The target was the S1 motif domain of polyribonucleotide nucleotidyltransferase from Bdellovibrio bacteriovorus. Its site was a surface of strands and loops that combined aromatic and aliphatic side chains with charged ones.

Target sequence: GKTYKGRIVKIAEFGAFVEILPNTQGLLHISEISNERVRAVSDVLKEGEIIDVKVLEVDRSGRVKLSRK

Starting sequence of the 93-residue minibinder: SMYRKKLEKLIFKVQMLAWDMIQKGKLDEEMSEENLSKLMKELSTDEGIDIVEKVLKKRGLTIDELEEIFDNDEEEFIEFMKDARKEVKRRQQ

Backbone model:
Amino acid sequence: GKTYKGRIVKIAEFGAFVEILPNTQGLLHISEISNERVRAVSDVLKEGEIIDVKVLEVDRSGRVKLSRK
Amino acid sequence: SMYRKKLEKLIFKVQMLAWDMIQKGKLDEEMSEENLSKLMKELSTDEGIDIVEKVLKKRGLTIDELEEIFDNDEEEFIEFMKDARKEVKRRQQ
């Protein structure tokens, strides 16, 4: 799949909200951050950080499901 | 299964809309930042699927009907979210 650079906008316990394009945000769920178990999102990600993510799915409203695996 | 994947997709939609509401300040006493954050968190737990299923049953909706509501009637989708929040609260008592 295609990889995008995304900026982390918000950290939550269940994942991170990531901006991949202007006006396009997606959710990187905690289960999609690494093949290894992640105990807390804030242990491995920080707000403002640029990460490489893949788009798994796009809904009709343009909201995006992301993965870093 | 297709059914479980559709439910997971609905949970994702709730989480994205809740975040959008927080960012835009579209909040009130019932749908506060705290309540929306708790809703997003609880739907990511092992109970999340059961919560969505129970609220769908209570409202007499199929998954496909709720997806249509998400696309076409944000206010009614928010009413679904309010019922989900109430179910989260009930399970914590």

At the start, the binder's first helix laid F12, Q15, M16 and W19 across a patch that included target F14, F17 and L27. Its second helix met target E13 and F14, and its fourth reached target R60. All structures and outcomes described here were computed from models of the interface, not measured.

The first variant changed K to I at position 13 of the binder, where lysine had only grazed target D59. Predicted affinity fell, and the complex could not be modelled with confidence. Losing a positive charge near the aspartate may have mattered, though so faint a contact explained little.

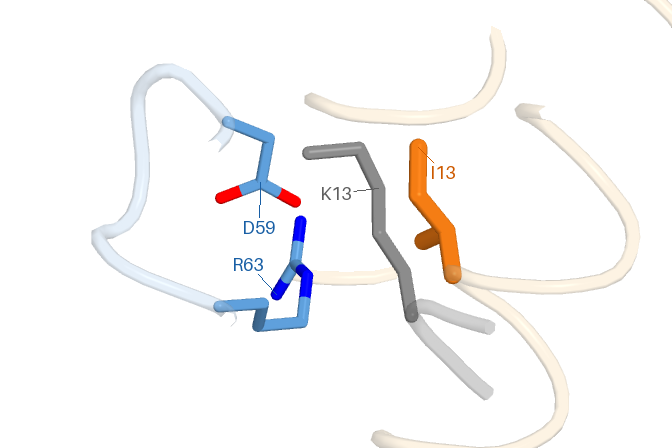
K to I at position 13 near target D59 and R63, with the old side chain gray, the new one orange and target residues blue. These views use one predicted model apiece and draw its polar contacts as dashes; a bond that most other predictions lack is treated as absent in the text.

In the second helix, S to D at position 44 replaced a serine resting against target F14. This variant underperformed the starting design in silico and had no reliable placement. A carboxylate was probably a poor neighbour for the nonpolar ring.

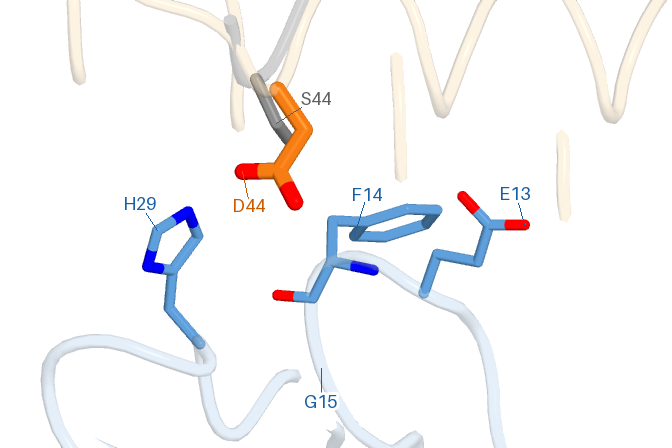
S to D at position 44, overlaid on the earlier pose, with target E13, F14, G15 and H29.

F to M at position 12 exchanged a ring that lay against target L27 and K65. The modelled interaction got stronger, and this variant became the working design. Methionine contacted target L27 and H29, and its flexible chain may have fitted better than the rigid ring. The gain came although binder M16 lost contact with target F17 and G26, and binder K41 lost its salt bridge to target E13.

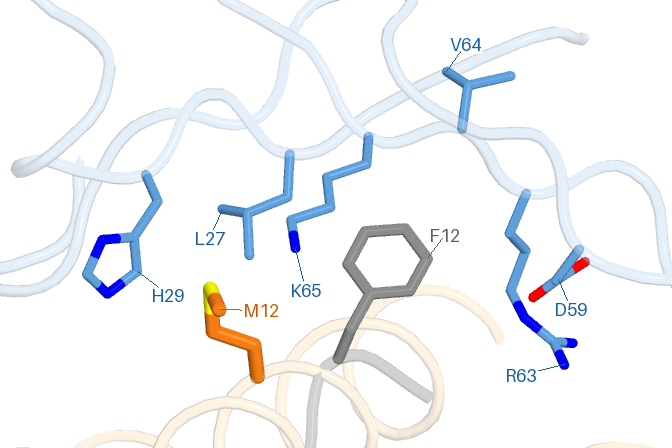
F to M at position 12, with target L27, H29, D59, R63, V64 and K65.

The next variant combined Q to I at position 23 with D to E at position 71. In the working design, these residues only brushed target Q25 and R60, respectively. Predicted affinity fell sharply. No dependable structure emerged, and neither replacement could be singled out as the cause.

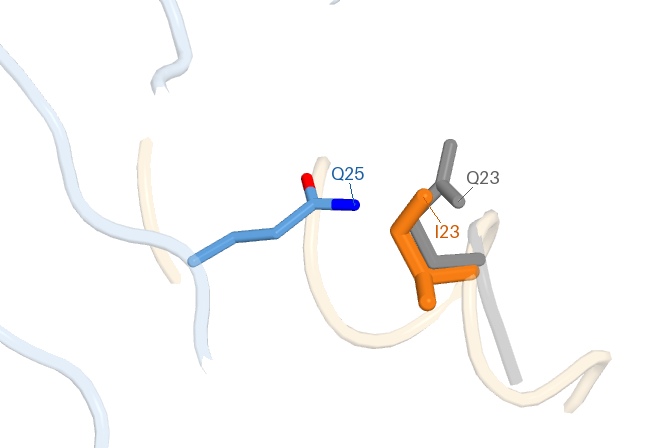
Q to I at position 23, overlaid on the earlier pose, with target Q25.

S to E at position 37 altered a second-helix serine with no consistent target contact. Predicted affinity rose greatly, and the replacement was kept. The glutamate formed a salt bridge with target K10, apparently supplying both the reach and the charge that serine lacked.

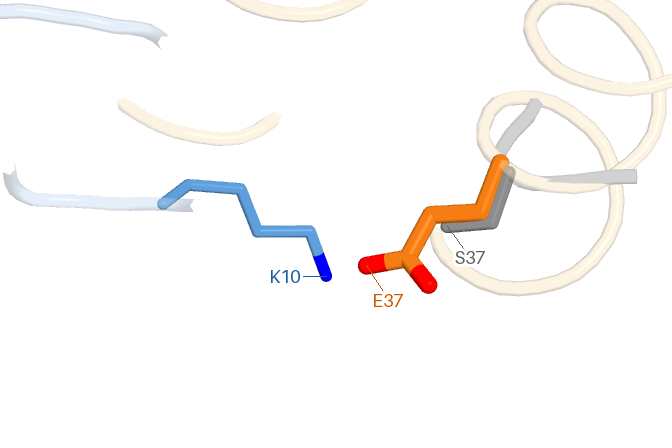
S to E at position 37, with target K10.

In the fourth helix, F to L at position 70 replaced a ring that leaned on target D59. The modelled interaction became much weaker, and the binder's placement was uncertain. Leucine is also hydrophobic, so the size or flat shape of the ring seemed to matter.

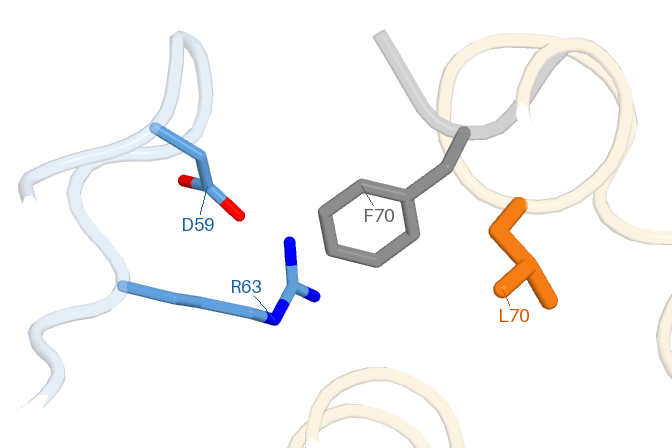
F to L at position 70, with target D59 and R63.

K to D at position 9 reversed a charge on the first helix. The lysine had paired with target E57 at the start but by now had no stable partner. The variant outperformed the working design in silico and took its place. Aspartate formed a salt bridge with target K65, which presumably outweighed repulsion from nearby target E57.

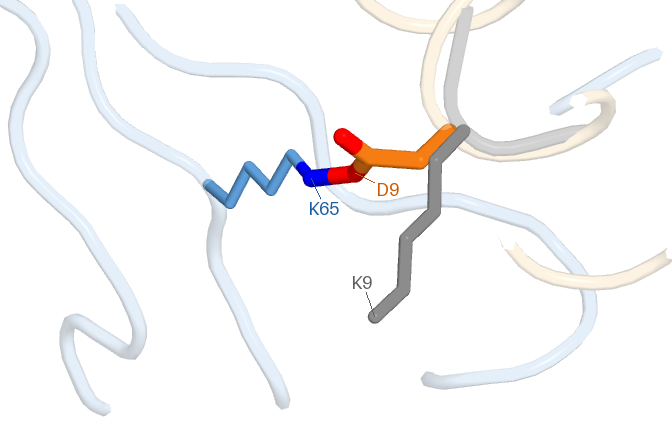
K to D at position 9, with target K65.

D to Y at position 20 replaced a first-helix aspartate that lay against target R63 and formed a salt bridge with it. Predicted affinity dropped steeply. Tyrosine still touched the arginine but could not pair with its charge, and binder M16 lost contact with target R63 and V64. Both losses probably contributed.

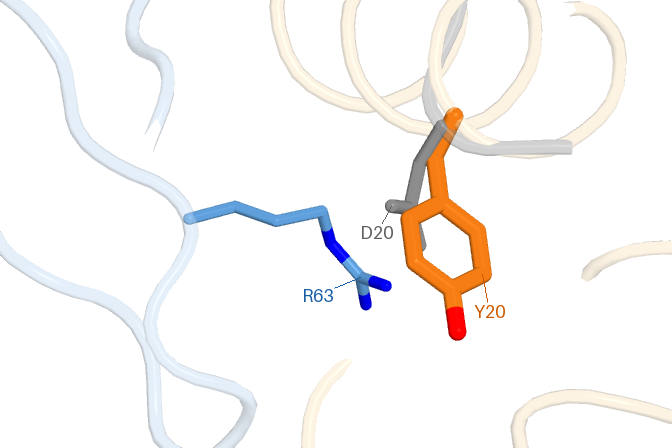
D to Y at position 20, with target R63.

D to E at position 20 lengthened the same partner of target R63 by one methylene group. The modelled interaction was far weaker than the working design's. The salt bridge survived, but without the close packing, and binder N72 lost its hydrogen bond to target R60, while binder F70 and D71 gained contacts with target R63 and R60. The position appeared to need aspartate's short reach as well as its charge.

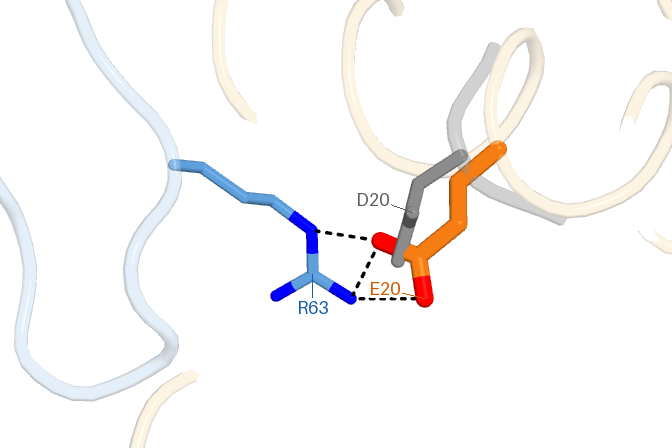
D to E at position 20, with target R63.

Q to Y at position 15 was paired with F to Y at position 70, where the old residues touched target F14 and D59, respectively. Predicted affinity rose, and both replacements were carried forward. Binder Y15 spanned target F14 and L27, while Y70 stayed against target D59 and hydrogen-bonded to it and to target R63. Either tyrosine could have accounted for the gain, which came despite lost contacts from binder M16 to target V64 and binder M40 to target F17.

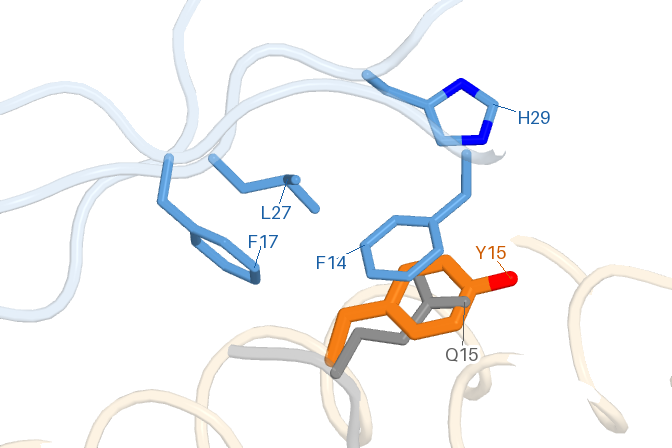
Q to Y at position 15, with target F14, F17, L27 and H29.

M to S at position 12 shortened a side chain that now lay against target L27, H29 and K65. Predicted affinity was essentially unchanged, and methionine stayed. Serine only skimmed target L27 and H29, suggesting that extensive packing here was dispensable and that the earlier gain may have come from removing phenylalanine.

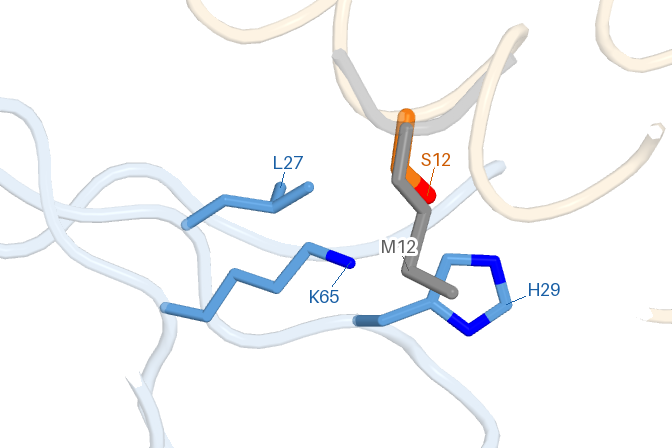
M to S at position 12, with target L27, H29 and K65.

On the second helix, M to E at position 40 changed a residue in contact with target F14. The variant underperformed by a wide margin in silico. Glutamate still met the ring, but binder S44 no longer did, and binder D20 lost its packing against target R63. As at position 44, a negative charge beside the phenylalanine was probably costly to strip of water.

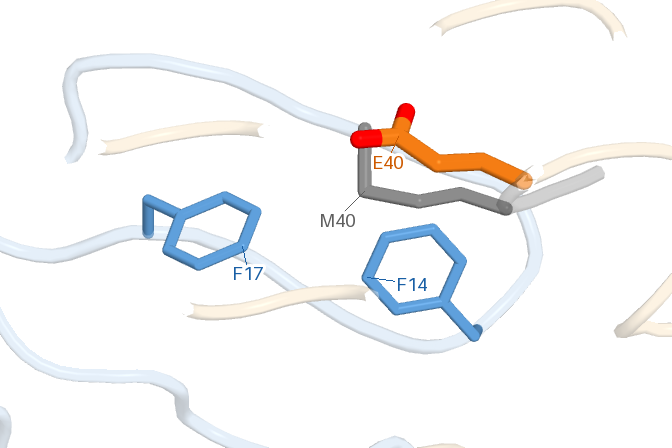
M to E at position 40, with target F14 and F17.

Another variant joined M to I at position 12 with Y to Q at position 15. The methionine had touched target L27, H29 and K65, and the tyrosine target F14 and L27. The modelled interaction held about level, and the working design was retained. Both positions lost contact with target L27, while binder M40 regained target F17. This hinted that binder Y70 had supplied much of the gain from the two tyrosines, although the isoleucine could have masked a loss.

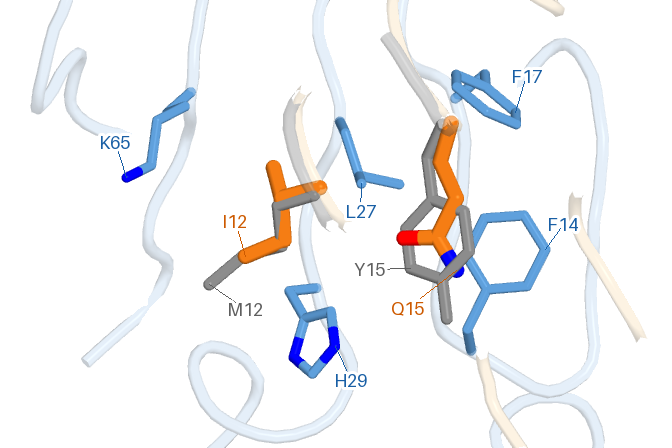
M to I at position 12 and Y to Q at position 15, with target F14, F17, L27, H29 and K65.

W to K at position 19 came together with D to E at position 20. The tryptophan had rested on target K10 and F17 and hydrogen-bonded to target Q25, while the aspartate paired with target R63. Predicted affinity fell heavily, with no trustworthy model of the complex. The glutamate had already been harmful alone, so the lysine's share could not be judged from this variant.

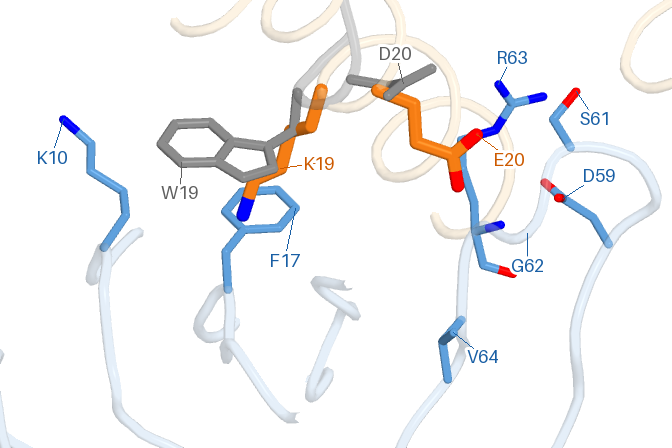
W to K at position 19 and D to E at position 20, overlaid on the earlier pose, with target K10, F17, D59, S61, G62, R63 and V64.

In the fifth helix, E to L at position 74 replaced another salt-bridge partner of target R63. The modelled interaction weakened greatly. Leucine made only glancing contact with target S61 and R63, and the hydrogen bond from binder N72 to target R60 disappeared. The arginine seemed to favor an acidic partner here in addition to binder D20.

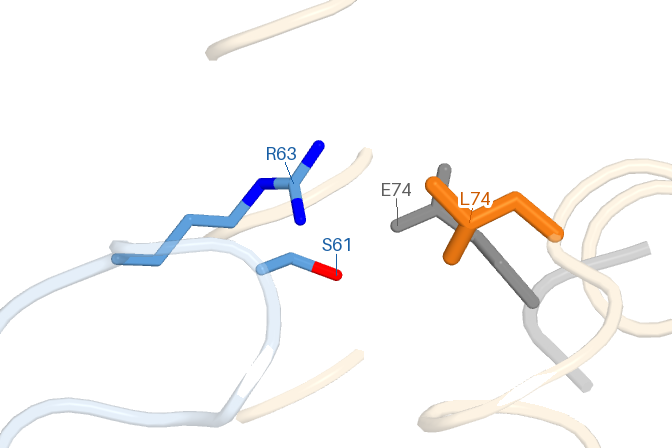
E to L at position 74, with target S61 and R63.

Q to Y at position 23 put a ring where glutamine had scarcely reached target Q25. The variant underperformed in silico. Tyrosine settled against target Q25 and binder E74 gained a hydrogen bond to target S61, but the salt bridge from binder D9 to target K65 was lost. That distant loss may have outweighed the new contacts.

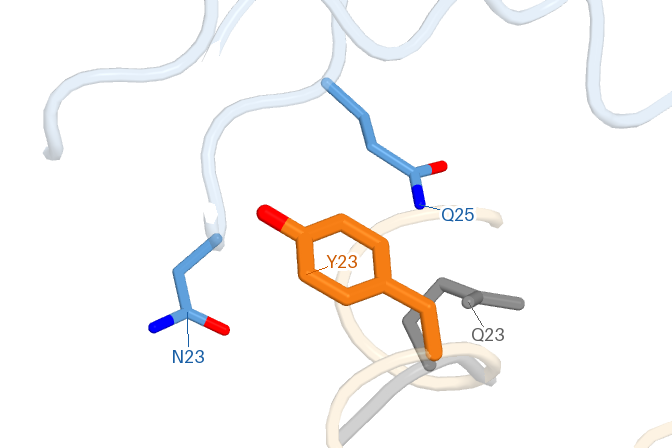
Q to Y at position 23, with target N23 and Q25.

Y to R at position 15 was combined with D to E at position 20, altering the contact with target F14 and L27 and the partner of target R63. A large fall in predicted affinity followed, and the binding arrangement was left unresolved. The glutamate alone might have explained this, so little could be concluded about arginine at position 15.

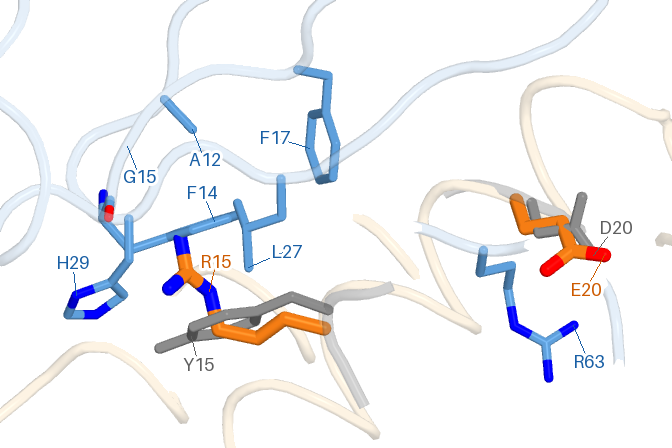
Y to R at position 15 and D to E at position 20, overlaid on the earlier pose, with target A12, F14, G15, F17, L27, H29 and R63.

W to K at position 19 was then made alone, replacing the indole that met target K10, F17 and Q25. The modelled interaction got much weaker. Lysine found no lasting partner, and the binder shifted: its K5 and E8 reached target H29, and E8 also met target F14, while its Y15 and D20 lost their packing. Tryptophan probably anchored the helix, whereas lysine lacked its broad surface and may have been repelled by target K10.

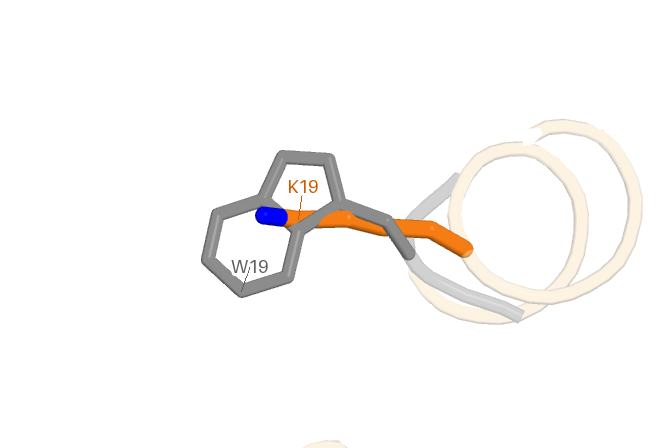
W to K at position 19, with the old binder overlaid on the new pose.

M to R at position 12 was paired with Y to I at position 70. The methionine had contacted target L27, H29 and K65, and the tyrosine had hydrogen-bonded to target D59 and R63. The variant underperformed severely in silico and could not be positioned reliably. A positive charge near target K65 and the loss of the ring with its hydroxyl were both plausible causes, but their effects were not separated.

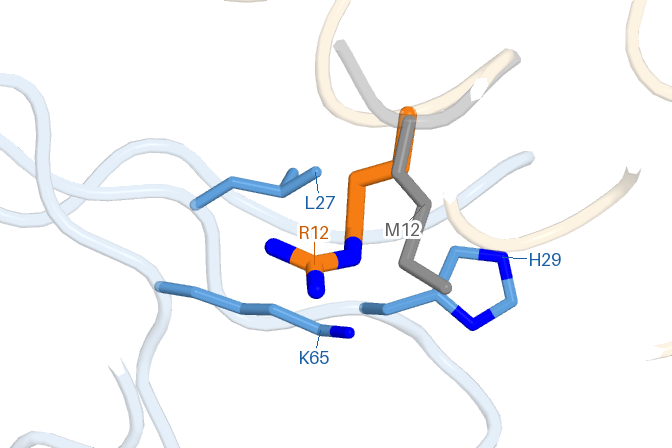
M to R at position 12, overlaid on the earlier pose, with target L27, H29 and K65.

The best design overall carried K to D at position 9, F to M at position 12, Q to Y at position 15, S to E at position 37 and F to Y at position 70. Its predicted affinity was far above that of the start, and its interface was modelled with confidence.

Its sequence: SMYRKKLEDLIMKVYMLAWDMIQKGKLDEEMSEENLEKLMKELSTDEGIDIVEKVLKKRGLTIDELEEIYDNDEEEFIEFMKDARKEVKRRQQ

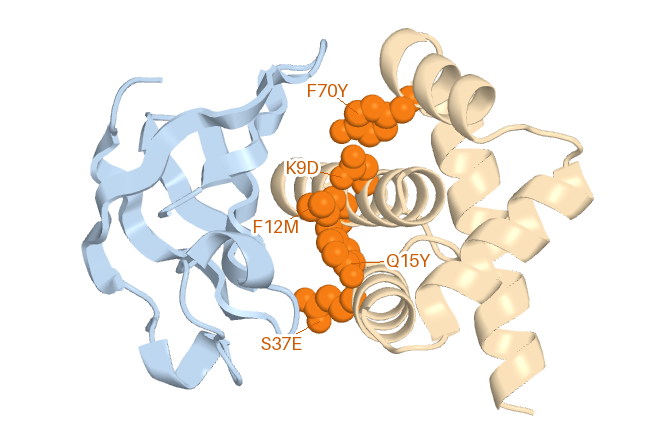
The whole final complex, with the target pale blue, the binder pale orange and side chains that differ from the start as orange spheres.

Taken together, the predictions favored a binder that covered the target's nonpolar patch with uncharged side chains and met its basic residues with acids. Binder W19 lay on target F17 and K10, M16 on target L27 and K65, and Y15, M40 and S44 around target F14. Binder D9 and E37 paired with target K65 and K10, respectively, while binder D20 and E74 shared target R63. Position 70 favored an aromatic ring, with tyrosine adding hydrogen bonds to target D59 and R63. Position 12 was more permissive, accepting methionine, serine or, alongside glutamine at 15, isoleucine. The predictions argued against acids at 40 and 44, phenylalanine at 12, isoleucine at 13, tyrosine at 23, and giving up the tryptophan at 19 or the acid at 74. At position 20 they favored aspartate specifically, and even glutamate was no substitute.